# Designing a minibinder for a bacterial nickel transporter

Target sequence: MKKIGVVVLVTTLASSLFAHDLWVWGTQDKKLNVDMIYGHHFPAPEKIADERVSLFEPVKVIGEKETLSLKQVGEEAYHYEGDKLSKGAYLLNAYYKATPWIKTANGEWAMGKTRKDAKDVELCLIATMQGKALISVDGGDGKIISKTLDRGLEITPMFDSLKDIKEGKLLKFKLTLNGKAVKQAEVFGSYGGYASNDMASAAFAKTDLNGEFEFRPLKKGLWYLKSVVKNPTNDKDCETYQDKTTLIFEVK

Starting binder: SLQEELEELKEELYPEFEAFKAFAAELRRLHGELAEEIDKEAQKVAKVFADMYYTIFQLQQAGLPF

A model of the two together, with the target as the first chain:
Amino acid sequence: MKKIGVVVLVTTLASSLFAHDLWVWGTQDKKLNVDMIYGHHFPAPEKIADERVSLFEPVKVIGEKETLSLKQVGEEAYHYEGDKLSKGAYLLNAYYKATPWIKTANGEWAMGKTRKDAKDVELCLIATMQGKALISVDGGDGKIISKTLDRGLEITPMFDSLKDIKEGKLLKFKLTLNGKAVKQAEVFGSYGGYASNDMASAAFAKTDLNGEFEFRPLKKGLWYLKSVVKNPTNDKDCETYQDKTTLIFEVK
Amino acid sequence: SLQEELEELKEELYPEFEAFKAFAAELRRLHGELAEEIDKEAQKVAKVFADMYYTIFQLQQAGLPF
């Protein structure tokens, strides 16, 4: 009771202190236009700092027949373009490569370092992030939407058609880390404009013993699901893996 | 530590969430004529739980630079 009351009070604190999420989303007009959204407020893209650009793989579009890397364009480093896609369903994929981060006792963070590189290290985390999106081009559909990448943390539909993604329909998903089910993990869901503060979420679930969870979107629009999972390493120089994932889809 | 306290709070909260969901499901089963109203009220409580869990999650992520 007392601890729950403390949580309620903290919900009004400033949101600028929170970590980045990684999303990916795009649409097609004359060309395929995709944003890698490395930031704090879905779906707003943010400039990616020059020193961080190399942490990311090029955004990919994954179709039934081929996977293509998109070209980054513009000075803000978040925007990608590709050739016009044919009618179909596709996956978009963004990937923040496994990167060690240390916090020293003075409270400072250093990118790309482990305990072997500094004194008085308070903690070391290896951060990895993966964004996925389900997109339809020209009203296309296909089983590609349930394809697993079998890399990193990912959320995958347990259904084969974008037609199932409707307001009020119970949707089933699986959470995997490097292809293995992640049990009893937290999953959050929300949509753009749900709330003005960063302490609100439209939905919450925990994965079961098979890494599965259910979600019923009660609002049309652009939704995401996200999860963050921590695991110990076998590395004395950096003790914790932290994996993040998102999945974007449109609810009709 | 703060992280340990936040983790303990999640462990205390989860049984309450599961108990609430079970209670709402039983009410819906017993009073099917009120299902729509029960669903509406249950959604309000479920959102409170979602917000509490997300607040804890965000506090656990606070200050991370990545």

Nothing here has been tested in a lab: all structures and all effects on binding are a model's predictions.

## Along the binder's second helix

Step 1. What comes of changing Q to R at position 43 and Q to N at position 61?

Prediction: Computed binding is essentially unchanged, so the starting design remains the baseline, the design that each step modifies and is compared with. Both positions lie in the second helix. Binder Q43 rests against target L218, which arginine only grazes. At 61, the shorter asparagine keeps the hydrogen bond to target Q242.

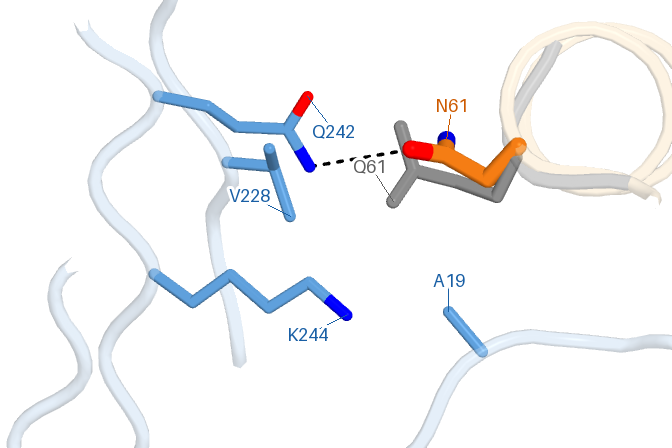
Q to N at position 61, with the old side chain gray, the new one orange and target residues A19, V228, Q242 and K244 blue. Only one of the repeated predictions is pictured each time, with dashes for its possible hydrogen bonds; a bond that most other predictions lack is treated as absent in the text.

Step 2. How does the binder respond to Y to V at position 54?

Prediction: Predicted affinity falls. Binder Y54 lies against target F188, M199, A200, S201 and K226, and hydrogen-bonds to K226. Valine touches the first four but has neither the reach nor the hydroxyl to engage the lysine, a likely cause of the decline. Binder T55 also loses its hydrogen bond to the backbone of target M199.

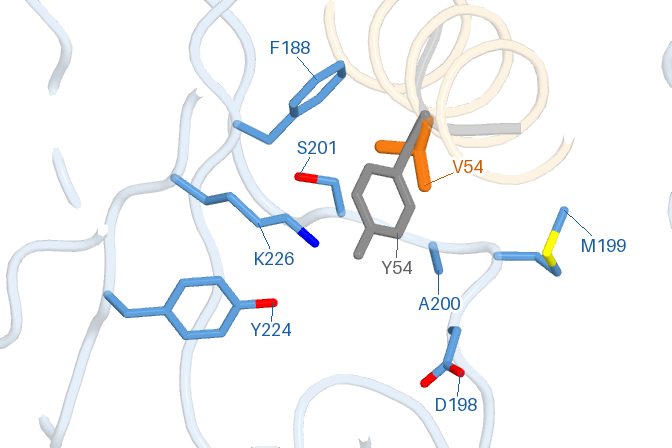
Y to V at position 54, among target residues including F188, M199, S201 and K226.

Step 3. What about D to N at position 51 together with L to M at position 64?

Prediction: The score hardly moves, and neither mutation is kept. Like aspartate, asparagine touches target A200 and hydrogen-bonds to the backbone of target S201. In the binder's C-terminal loop, methionine takes over leucine's hydrophobic contact with target W109. Both replacements preserve the original roles, which may explain the tie.

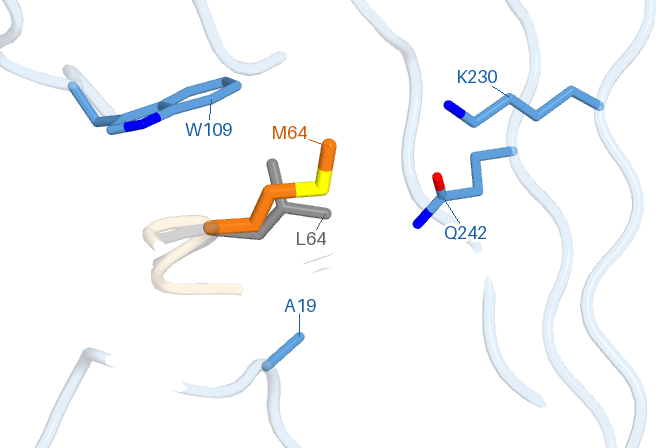
L to M at position 64, with target A19, W109, K230 and Q242.

Step 4. What does F to Q at position 57 do?

Prediction: Modelled binding stays about level, and the baseline stands. Binder F57 covers target F188, K226 and V228, and glutamine still meets F188 and V228. Binder Q61 gains a hydrogen bond to target K244, while binder D51 and T55 lose theirs to the target backbone. An aromatic ring seems dispensable at 57.

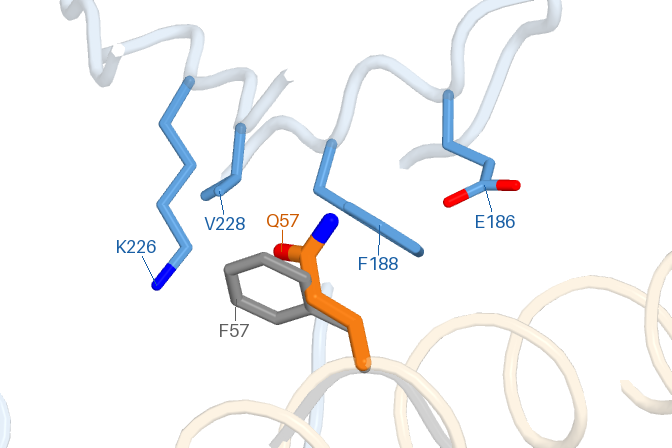
F to Q at position 57, facing target E186, F188, K226 and V228.

## The target's strands and the binder's tail

Step 5. What happens with Y to L at position 53?

Prediction: Predicted affinity rises sharply, and this design becomes the baseline. Both side chains sit against target F188 and F204. The difference appears in the binder's first helix, where Y14 now contacts target F204 and E186 and hydrogen-bonds to E186. A compact, wholly nonpolar leucine may suit the two rings while leaving room for Y14. That hydrogen bond also appears in step 3 without benefit, so it is unlikely to be the whole explanation.

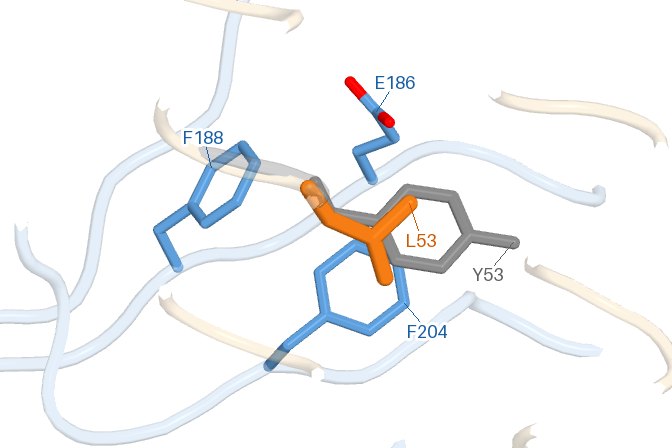
Y to L at position 53, beside target E186, F188 and F204.

Step 6. What is the effect of Q to E at position 43?

Prediction: There is no appreciable change in expected binding, so glutamine stays. Glutamate leans on target L218 just as glutamine does. Taken with the arginine of step 1, this suggests that charge matters little here.

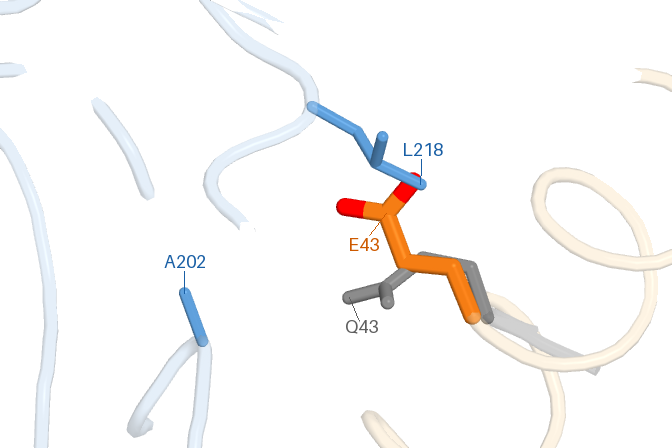
Q to E at position 43, near target A202 and L218.

Step 7. How do Y to F at position 54 and L to G at position 64 fare together?

Prediction: The pair is far inferior by the score. Phenylalanine keeps the contacts with target F188 and M199 to S201 but lacks the hydroxyl that bonds to target K226. Glycine gives up the contact with target W109, forms a backbone hydrogen bond with target A19, and probably makes the tail more flexible. Binder T55 and Q58 also lose hydrogen bonds to the target backbone. Either mutation, or both, could be responsible.

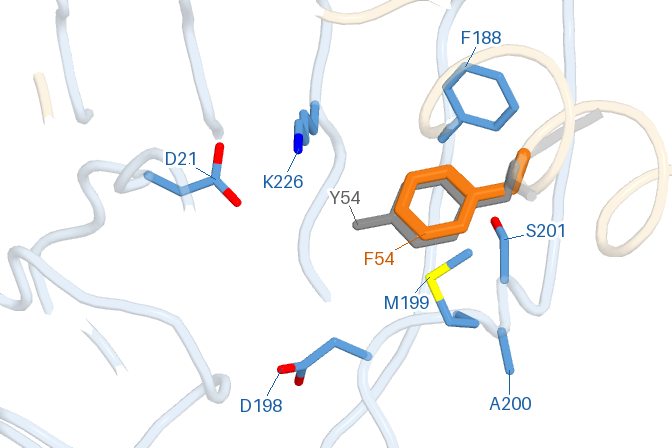
Y to F at position 54, with target residues including F188, D198, M199 and K226.

Step 8. What follows from P to F at position 65?

Prediction: Computed binding is greatly reduced. In the tail, binder P65 touches both W101 and W109 of the target. Phenylalanine retains W109 and the backbone hydrogen bond to target R52 but loses W101, and binder F66 loses its backbone-to-backbone bond with target H20. Proline's rigid ring probably holds the tail in a shape that fits the two tryptophans.

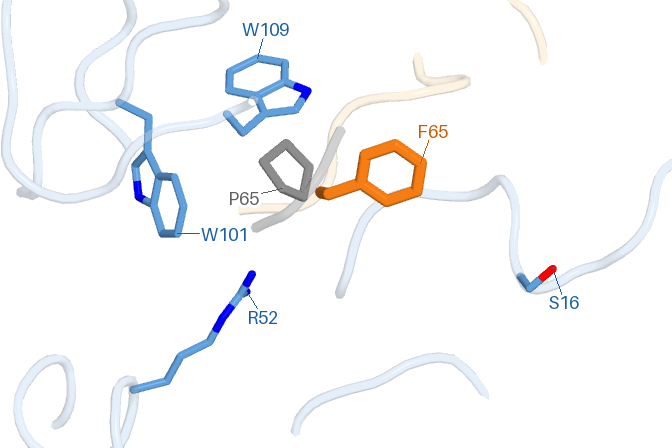
P to F at position 65, with target S16, R52, W101 and W109.

## Side chains facing target L218, E186 and F188

Step 9. What results from Q to F at position 43 combined with Q to N at position 61?

Prediction: Modelled binding is improved, and both mutations enter the baseline. Phenylalanine keeps target L218 and also reaches target W223, giving these nonpolar side chains an aromatic partner. Binder D39 gains a salt bridge to target R216, and binder K47 meets target A202. Asparagine loses the hydrogen bond to target Q242 and only brushes it and target K230. The contacts point toward position 43, though this step cannot separate the two mutations.

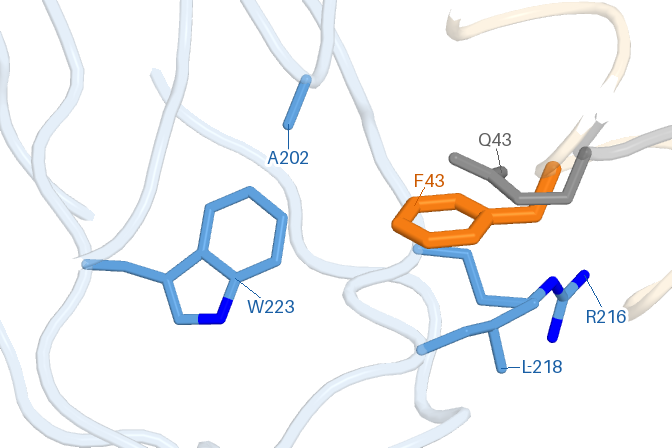
Q to F at position 43, with target A202, R216, L218 and W223.

Step 10. And K to Q at position 10?

Prediction: Predicted affinity holds roughly steady, and lysine is retained. Binder K10, in the first helix, forms a salt bridge with target E186. Glutamine makes a hydrogen bond instead, so a neutral polar partner appears to be enough.

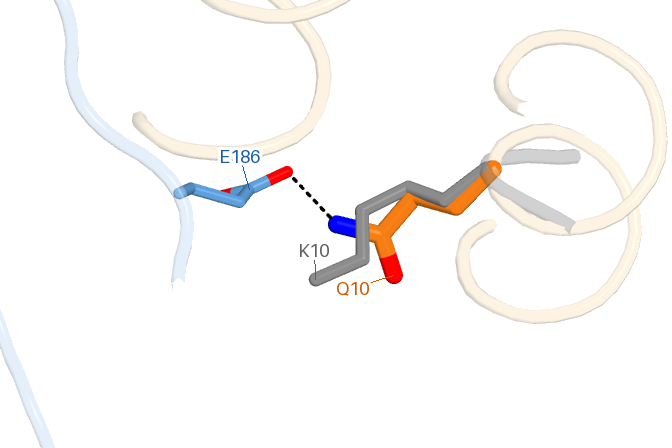
K to Q at position 10, opposite target E186.

Step 11. Where do L to I at position 53 and F to M at position 57 leave the design?

Prediction: Expected affinity falls steeply. Isoleucine still touches target F188 and F204, while methionine keeps target F188 and V228 but loses K226. Farther away, binder F43 parts from target W223 and binder D39 from target R216. Since glutamine at 57 loses K226 harmlessly in step 4, suspicion falls on isoleucine, whose branch near the backbone may fit this helical site poorly. Neither mutation is tested alone, however.

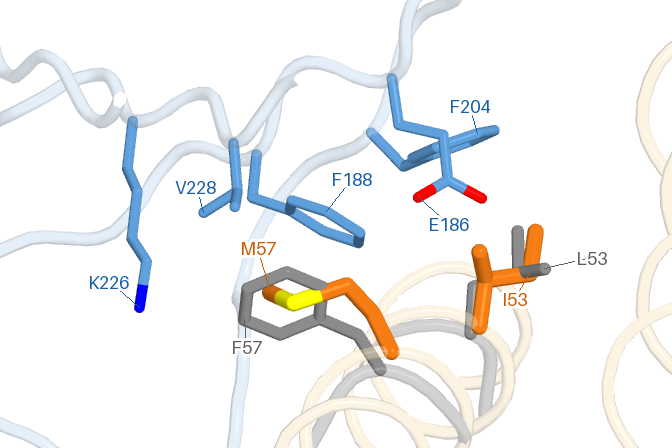
L to I at position 53 and F to M at position 57, against target E186, F188, F204, K226 and V228.

Step 12. How does F to L at position 43 compare?

Prediction: By the score, leucine is inferior. It keeps target L218 but no longer reaches target W223, and binder K47 loses its contact with target A202. Because N61 is present in both designs, this step isolates a benefit of phenylalanine. Being hydrophobic is apparently not enough, and the side chain seems to need to span both L218 and W223.

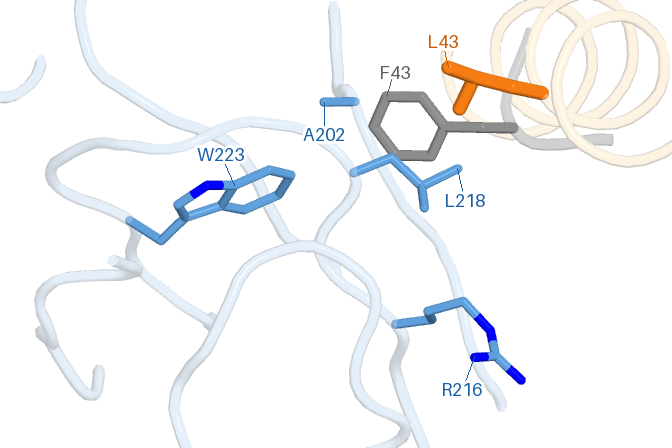
F to L at position 43, alongside target A202, R216, L218 and W223.

## The middle of the binder's helices

Step 13. What does D to T at position 51 bring?

Prediction: The new design is superior by the score and becomes the baseline. Going into this step, binder D51 hydrogen-bonds to target Y194 and the backbone of target S201. Threonine gives up the Y194 bond, keeps the S201 bond and nestles against target A200. Its hydroxyl and methyl group plausibly suit this partly polar, partly nonpolar spot. Asparagine brings no gain in the paired change of step 3, so shape may matter more than removing the charge.

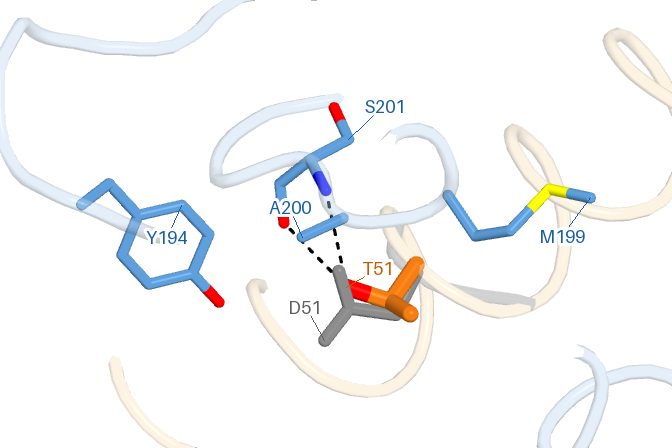
D to T at position 51, next to target Y194, M199, A200 and S201.

Step 14. What is the outcome of L to N at position 13?

Prediction: Predicted binding is severely reduced, and the model cannot place the binder on the target with confidence. Binder L13, in the first helix, touches target I4 in the starting design but has no consistent target contact in the baseline, so contacts do not explain the result. Leucine may support the binder's own fold, which a polar residue less suited to helices could unsettle.

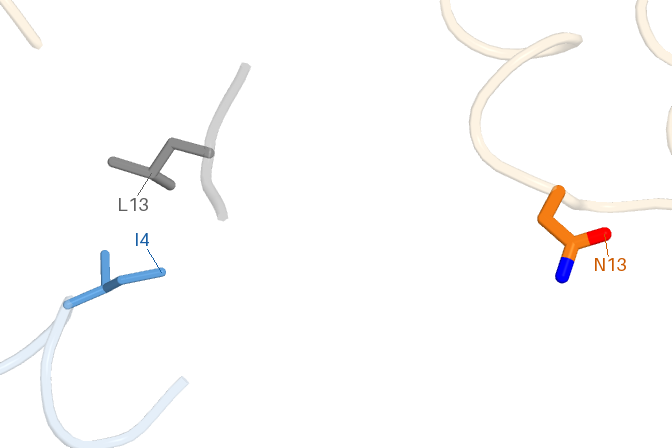
L to N at position 13, with the variant overlaid on the earlier design's pose and target I4 drawn.

Step 15. What do Y to W at position 54 and F to V at position 57 do together?

Prediction: Computed affinity falls, and the baseline is kept. Tryptophan touches target F188, M199, S201 and K226, but it hydrogen-bonds to the backbone of target D198 instead of to K226, while binder Q58 loses its own bond to that backbone. Valine touches only F188, giving up target K226 and V228. The lost lysine bond and the thinner coverage could each contribute.

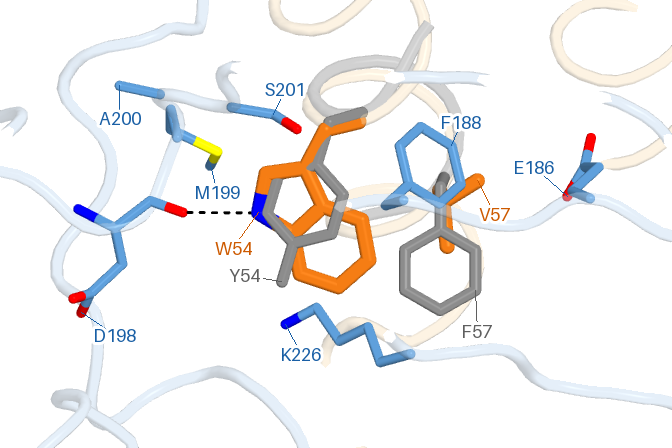
Y to W at position 54 and F to V at position 57, with target residues including F188, D198, M199 and K226.

## What the target wants from a binder

The best design is the baseline from step 13, with a confidently modelled interface and much higher predicted affinity than the start. It carries Q to F at position 43, D to T at 51, Y to L at 53 and Q to N at 61.

Final binder: SLQEELEELKEELYPEFEAFKAFAAELRRLHGELAEEIDKEAFKVAKVFATMLYTIFQLQNAGLPF

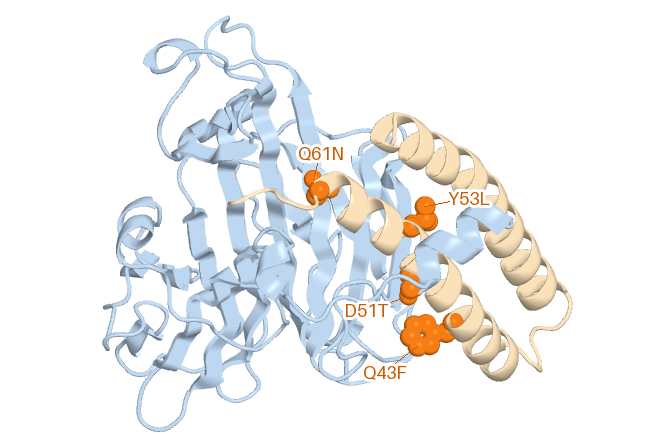
The whole final complex, with the target pale blue, the binder pale orange and the side chains that differ from the start as orange spheres.

The predictions favor a second helix with well-fitted nonpolar side chains: leucine at 53 against target F188 and F204, and phenylalanine at 43 spanning target L218 and W223. Between them, they favor threonine at 51, touching target A200 and bonding to the S201 backbone. Tyrosine is preferred at 54, where every replacement tried loses the hydrogen bond to target K226 and belongs to an inferior design. In the tail, proline at 65 fits target W101 and W109, with leucine or methionine at 64 beside W109.

There is more freedom at binder positions 10 and 57, which each accept glutamine, and asparagine at 61 shows no benefit of its own. The predictions argue against valine at 54, leucine at 43, phenylalanine at 65 and asparagine at 13, even though position 13 has no stable target contact. Three pairings are also best avoided, with the blame within each unresolved: F54 with G64, I53 with M57, and W54 with V57.